A minibinder against an archaeal toxin-antitoxin protein

The target was a protein from the DPANN group of archaea, annotated as the cytotoxic translational repressor of a toxin-antitoxin stability system. The site spanned a stretch of its strands, the loops beside them and part of a helix. The binder had 73 residues in three helices. All structures and binding outcomes here came from computer prediction, and none was tested in the laboratory.

Target sequence: MYEIILSDKAKKQLKKLQKSVGKRITNSLERLRIRPHSHIKKLVNSPYFSFRVGDHRIILRVNKGKLIIVVINIGPREKVYN

Starting binder: MSKKQKKMIKQAAKLIKMIAKKGRKTGDVEALDMVNGFKKALKKVKKYESSIKKIKKLLDDVKMVADVFLNDD

Structure prediction before any mutation:
């Protein structure tokens, strides 16, 4: 079973979210502890993964040897790219 | 290479630059690490004239990271 670790940035991002959205994200992250690879998607040419929860995307890193998942970033999907 | 493929490559390149600029400004080592991987993938899709499917995957991943990293409010 994987341990979920939030980066300092991810902790701040999570605290800024509405309670219900934050709860949905944390509940969804708990499912990753058991079978993370059935839910996450590897980013091209990178050791990082993405994970979708509703309108939010989560960037994470997986250490299979230590059974650790590090949540790097949490962000909403926006279609505006400057 | 088709107009569609060239347009997707151009869009991916623009977003990669934006992520890199913010990553350098904020000292975000993980963002810069992802940028390096995307730059290598971009070079490969241009060199080998990769399929629309492969170029779309690259663009989608770049958009995903841009959404998370650039929309940091």
């Amino acid at each position: 079973m994987y341990e979920i670790i939030l980066s300092d940035k991810a902790k701040k991002q999570l605290k800024k979210l509405q309670k219900s959205v934050g709860k949905r994200i944390t509940n969804s992250l708990e499912r990753l502890r058991i079978r993370p690879h059935s839910h996450i998607k590897k980013l091209v040419n990178s050791p990082y993964f993405s994970f979708r929860v509703g309108d939010h995307r989560i960037i994470l890193r997986v250490n299979k040897g230590k059974l650790i998942i590090v949540v790097i970033n949490i962000g909403p999907r926006e279609k505006v790219y400057n | 290479m088709s107009k569609k493929q060239k347009k997707m490559i151009k869009q991916a390149a623009k977003l990669i630059k934006m992520i890199a600029k913010k990553g350098r400004k904020t000292g975000d080592v993980e963002a810069l690490d992802m940028v390096n991987g995307f730059k290598k993938a971009l070079k490969k899709v241009k060199k080998y004239e990769s399929s629309i499917k492969k170029i779309k995957k690259l663009l989608d991943d770049v958009k995903m990271v841009a959404d998370v990293f650039l929309n940091d409010d």

Each candidate carried several substitutions in the binder and was compared with the parent sequence, the best design up to that point.

The first candidate changed D to P at position 33 and G to Q at position 37, and the modelled interaction became much weaker. In the binder's second helix, D33 had hydrogen-bonded to target Y48, and the backbone of G37 to target N45. No reliable complex was predicted afterwards. Proline may have distorted the helix, or glutamine crowded the target loop.

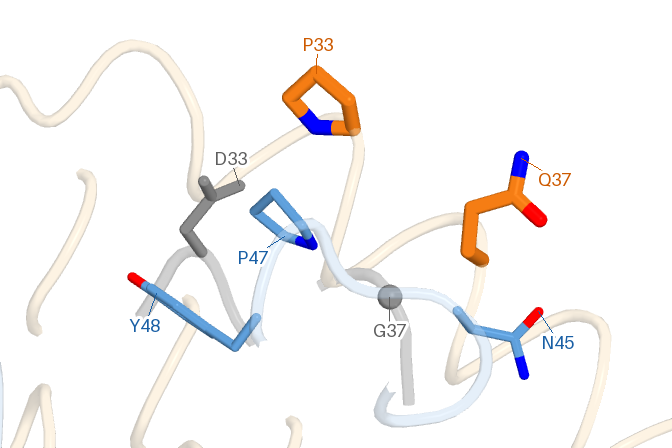
D to P at 33 and G to Q at 37 near target N45, P47 and Y48, with old side chains gray, new ones orange and target residues blue. Here and below, any dashes link polar atoms that lie close in one sampled model; the text follows the consensus of the predictions, so the two can differ.

Changing M to W at position 34, K to Q at 40 and M to L at 64 also weakened the modelled interaction greatly. Binder M34 had rested against target Y48 and I59, and M64, in the third helix, against target S50 and R57; K40 was peripheral. The placement became uncertain, perhaps because rigid tryptophan could not fit where flexible methionine had.

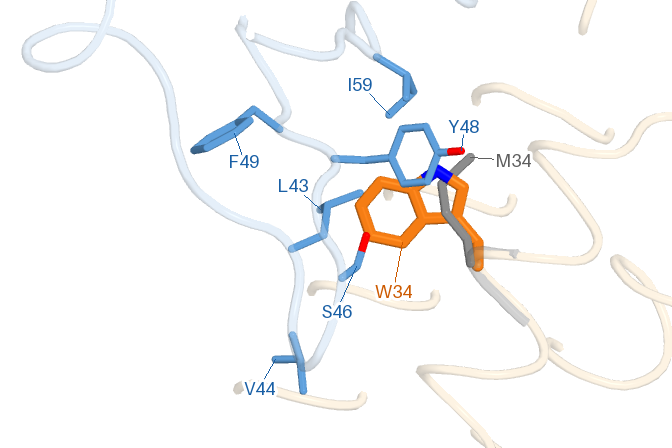
M to W at 34, overlaid on the parent's pose, near target L43, Y48 and I59.

With D to N at position 28, A to G at 41 and N to S at 71, the modelled interaction was essentially unchanged, and the parent was retained. Binder loop residue 28 lost its salt bridge to target K9, suggesting that this pairing was dispensable. The other two positions only grazed the target, before and after.

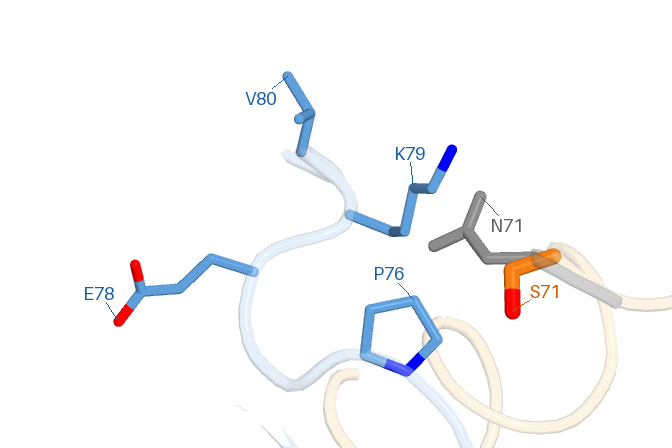
N to S at 71 beside target P76, E78 and V80.

K to E at position 63 and D to Q at 72 strengthened the modelled interaction, giving a new parent sequence. In the third helix, binder E63 formed a backbone hydrogen bond with target Y81. In the tail, Q72 kept a hydrogen bond to target Q13 but gave up the salt bridge to K9. Binder N71 also engaged target V80 and the backbone of E78, so closer seating against the target's final loop may explain the gain.

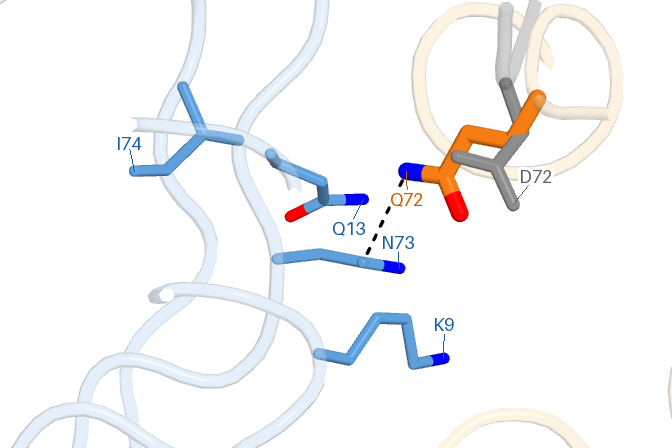
D to Q at 72 near target K9, Q13 and I74.

The next candidate combined K to R at position 14, M to I at 64 and V to N at 68. Its modelled interaction was far weaker, with no dependable pose. Binder K14, in the first helix, had bonded to the backbone of target N82. M64 and V68 had both lain on target R57 and I59, with V68 reaching N73 and G75. Polar asparagine was plausibly a poor substitute for valine in that packed spot.

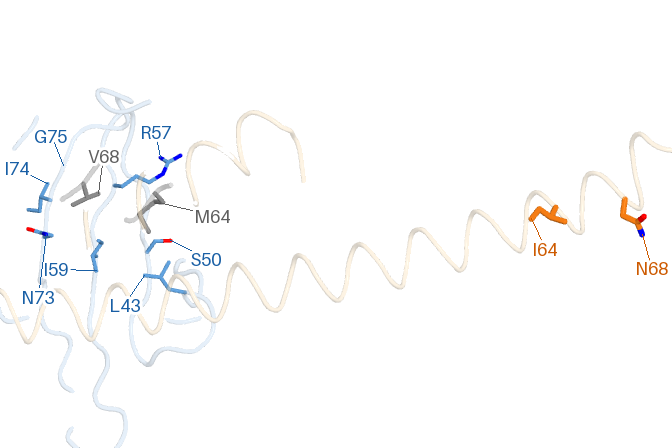
V to N at 68 and M to I at 64, overlaid on the parent's pose, near target R57, I59 and N73.

A large drop in the modelled interaction followed D to W at position 61 and E to L at 63. Binder D61, in the third helix, had nestled against target L43 and V44 and hydrogen-bonded to the V44 backbone. Tryptophan is much bulkier and cannot accept such a bond, while leucine removed a negative charge near target K79. The model found no convincing arrangement.

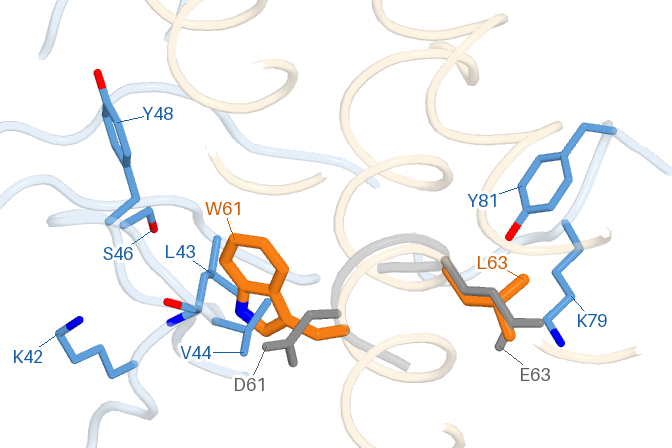
D to W at 61 and E to L at 63, overlaid on the parent's pose, near target L43, V44, K79 and Y81.

When G became T at position 37, E became Y at 63 and A became V at 66, the modelled interaction weakened sharply and the docking was unresolved. All three enlarged a binder residue lying close to the target: G37 by target N45, and E63 and A66 by target Y81. Crowding was one possibility; threonine and valine also favor helices only weakly.

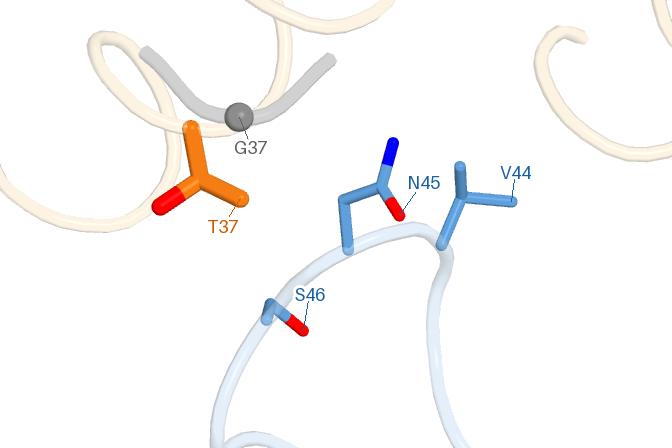
G to T at 37 beside target V44, N45 and S46.

Substituting K to I at position 14, D to E at 33, F to Q at 38 and D to S at 73 gave a weaker modelled interaction. Binder I14 lost the bond to target N82. E33 kept its bond to target Y48 and reached P47, but lacked the parent's salt bridge to target R61. Positions 38 and 73 hardly met the target, although losing phenylalanine may have loosened the binder's own core.

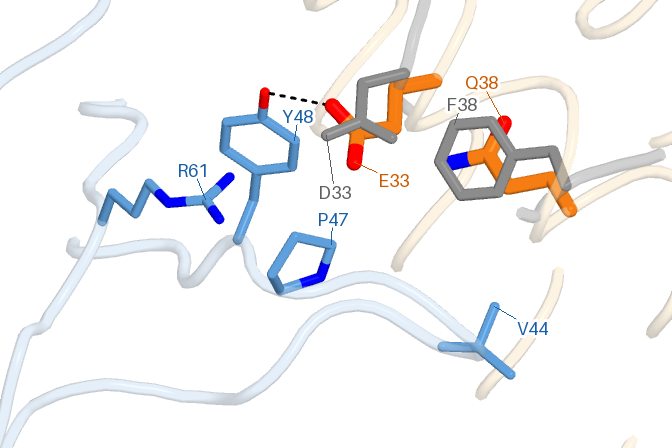
D to E at 33 and F to Q at 38 near target V44, P47, Y48 and R61.

M to W at position 34 together with A to I at 66 left the modelled interaction much weaker. Larger side chains replaced those fitted against target Y48 and I59, and against target Y81, and no trustworthy pose emerged. Both positions may have had little spare room, though neither substitution was tested alone.

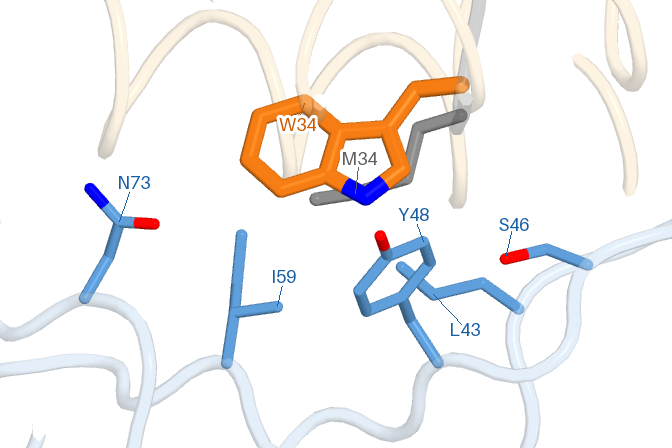
M to W at 34 among target L43, Y48 and I59.

The pair D to M at position 33 and Q to L at 72 weakened the modelled interaction. Binder M33 still leaned on target Y48, without the hydrogen bond or the salt bridge to target R61, and L72 could not bond to target Q13. Hydrophobic contact apparently did not repay the lost polar interactions.

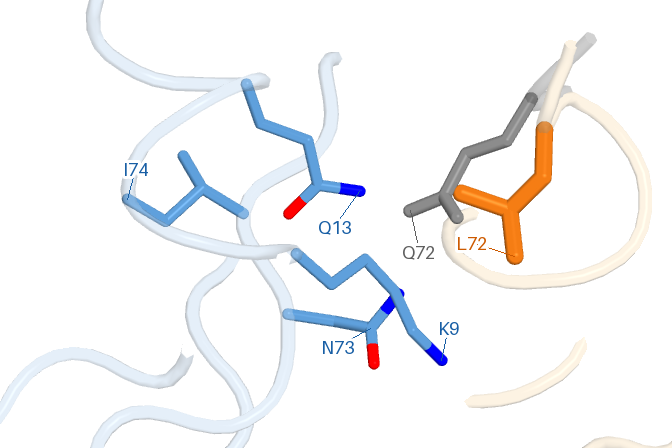
Q to L at 72 near target K9, Q13 and N73.

After M to A at position 34 and D to E at 67, the modelled interaction fell steeply and the binder had no clear placement. Alanine probably left a gap over target Y48 and I59. Binder D67, in the third helix, had packed against and hydrogen-bonded to target Y81, a geometry that longer glutamate may not have reproduced.

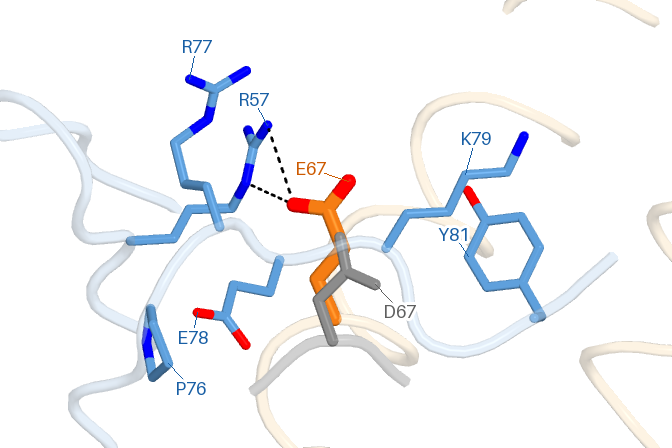
D to E at 67 near target R57, P76 and Y81.

K to R at position 14, M to I at 64 and D to Q at 73 made the modelled interaction stronger, and all three were carried forward. The contacts did not readily explain this. Binder R14 only brushed target N82, I64 retained just target R57, and Q73 made no lasting contact, although binder N71 gained target P76. Since R14 and I64 were tolerated here, suspicion for their earlier poor showing fell on the accompanying N68.

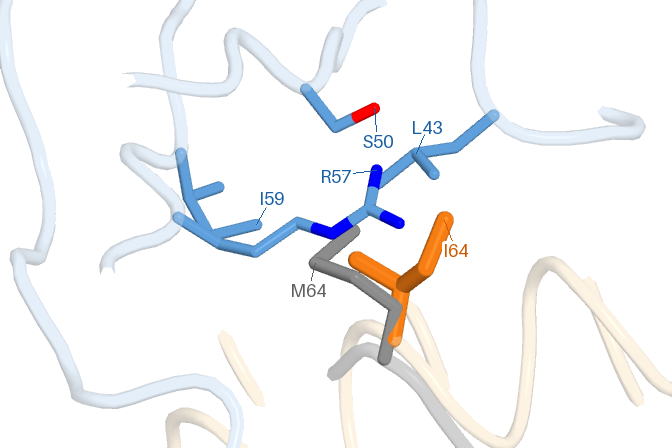
M to I at 64 near target L43, S50, R57 and I59.

The modelled interaction with E to D at position 30, A to L at 31, D to E at 33 and K to R at 57 was stronger again, and this became the parent sequence. In the second helix, binder D30 added a hydrogen bond to target Y48, while E33 kept its own and reached target P47. L31 made no steady target contact. In the third helix, binder R57 held the backbone of target K42 and lay against K41 despite their like charges, and binder F69 met target I59. Fuller engagement of Y48 was a plausible contributor.

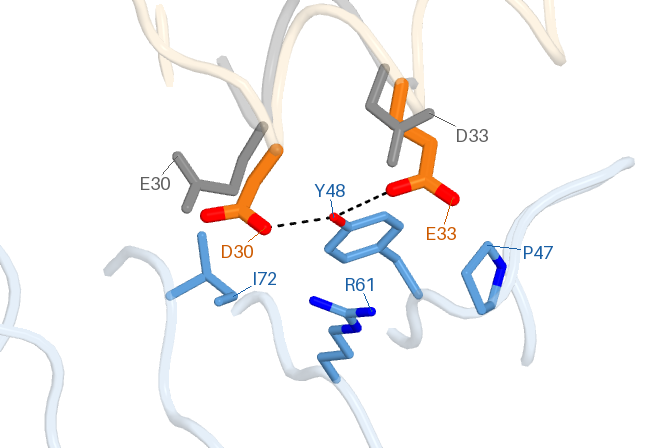
E to D at 30 and D to E at 33 near target P47, Y48 and I72.

A candidate with M to E at position 34, R to K at 57, D to S at 67 and Q to M at 72 had a far weaker modelled interaction. Binder E34 put a charge on a hydrophobic patch and lost target I59. S67 exchanged target Y81 for nearby backbone atoms, and M72 lost the hydrogen bonds to target Q13 and I74. Binder K57 kept its bond to target K42, making it a less likely cause.

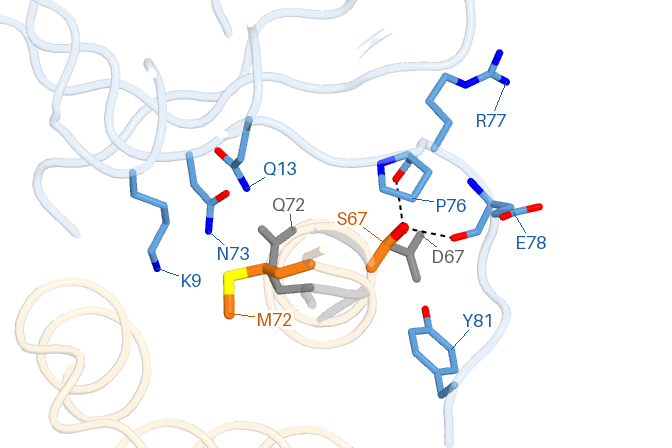
D to S at 67 and Q to M at 72 near target Q13, P76, E78 and Y81.

Changing D to A at position 30, E to R at 33, K to R at 40 and D to Y at 61 greatly weakened the modelled interaction, leaving no credible complex. The carboxylates that had bonded to target Y48 and the V44 backbone were gone. The binder also became more positive opposite a site rich in lysine and arginine, which may have added repulsion.

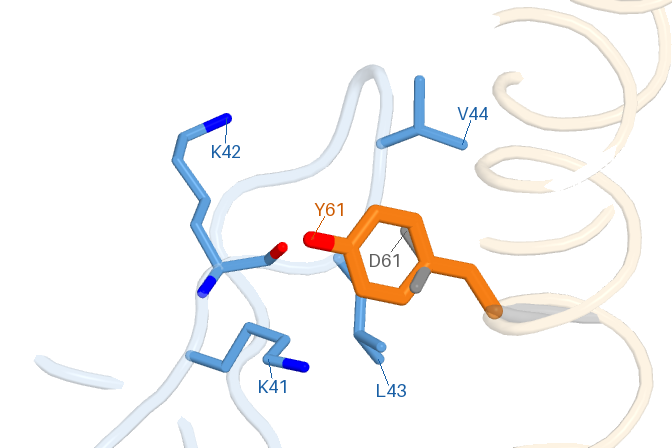
D to Y at 61, overlaid on the parent's pose, near target K42, L43 and V44.

M to Q at position 34, R to V at 57, L to V at 58 and D to S at 67 produced a much weaker modelled interaction. Binder Q34 bonded to target S46 but lost I59, V57 lost touch with the target, and V58 remained marginal. S67 again left target Y81 for the loop backbone. The new hydrogen bonds seemingly could not replace the lost packing.

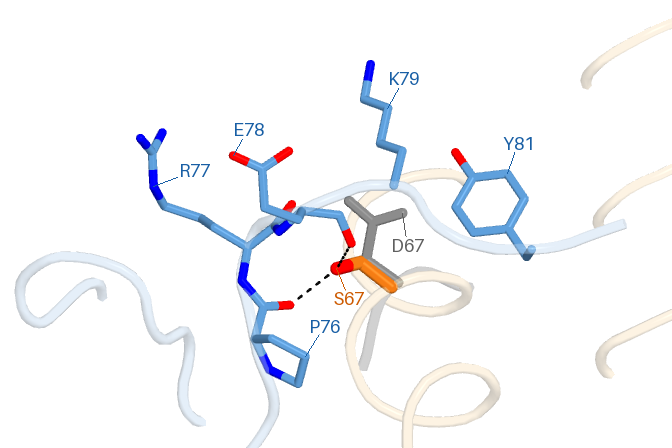
D to S at 67 near target P76, R77, E78 and Y81.

With G to N at position 37 and L to R at 70, the modelled interaction weakened severely. Binder N37 actually added contact with target N45 and S46. However, R70, in the third helix, no longer covered target Y81 as leucine had, and the first helix lost its hold on target Y81 and N82. Disruption around Y81 offered the more direct explanation.

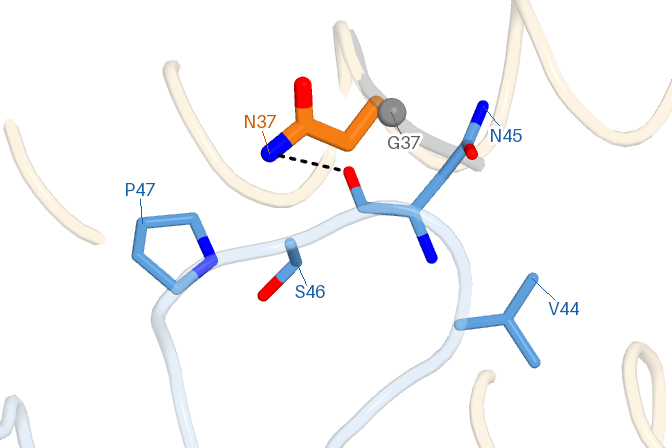
G to N at 37 beside target V44, N45 and S46.

The best design was the parent that carried R14, D30, L31, E33, R57, E63, I64, Q72 and Q73. Its modelled interaction was much stronger than that of the starting binder, and its interface was predicted with confidence.

Final binder: MSKKQKKMIKQAARLIKMIAKKGRKTGDVDLLEMVNGFKKALKKVKKYESSIKKIKRLLDDVEIVADVFLNQQ

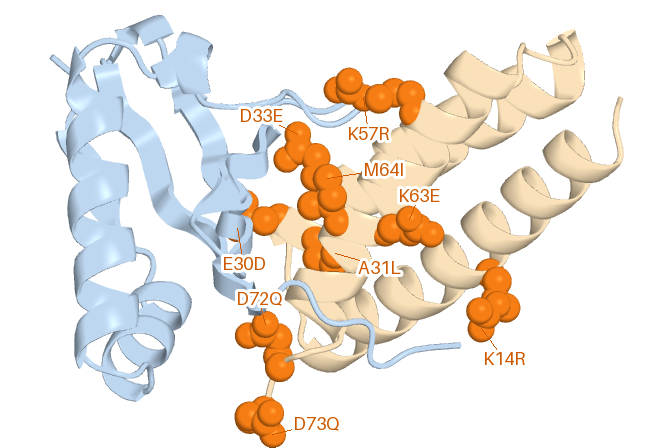
The final complex, with the target pale blue, the binder pale orange and side chains that differ from the start as orange spheres.

The predictions favored a binder built around the target's two exposed tyrosines, although the grouped substitutions left individual contributions uncertain. Target Y48 was best served by acidic hydrogen-bond acceptors at binder positions 30 and 33 and by methionine at 34, which also reached target I59. Target Y81 was enclosed by binder L15, M18, A66 and L70, with D67 supplying a hydrogen bond. Between the tyrosines, hydrophobic binder residues at 64, 68 and 69 covered the target's strands. At the edges, the favored binder had R14 on target N82, R57 and D61 on the backbone of target K42 and V44, E63 paired with target K79, and polar N71 and Q72 bonding to target E78 and Q13.

The predictions argued against enlarging binder G37, D61 or A66, replacing M34 or D67, placing polar groups at 68 or 70, or putting hydrophobic side chains at 33 and 72 in place of their hydrogen bonds.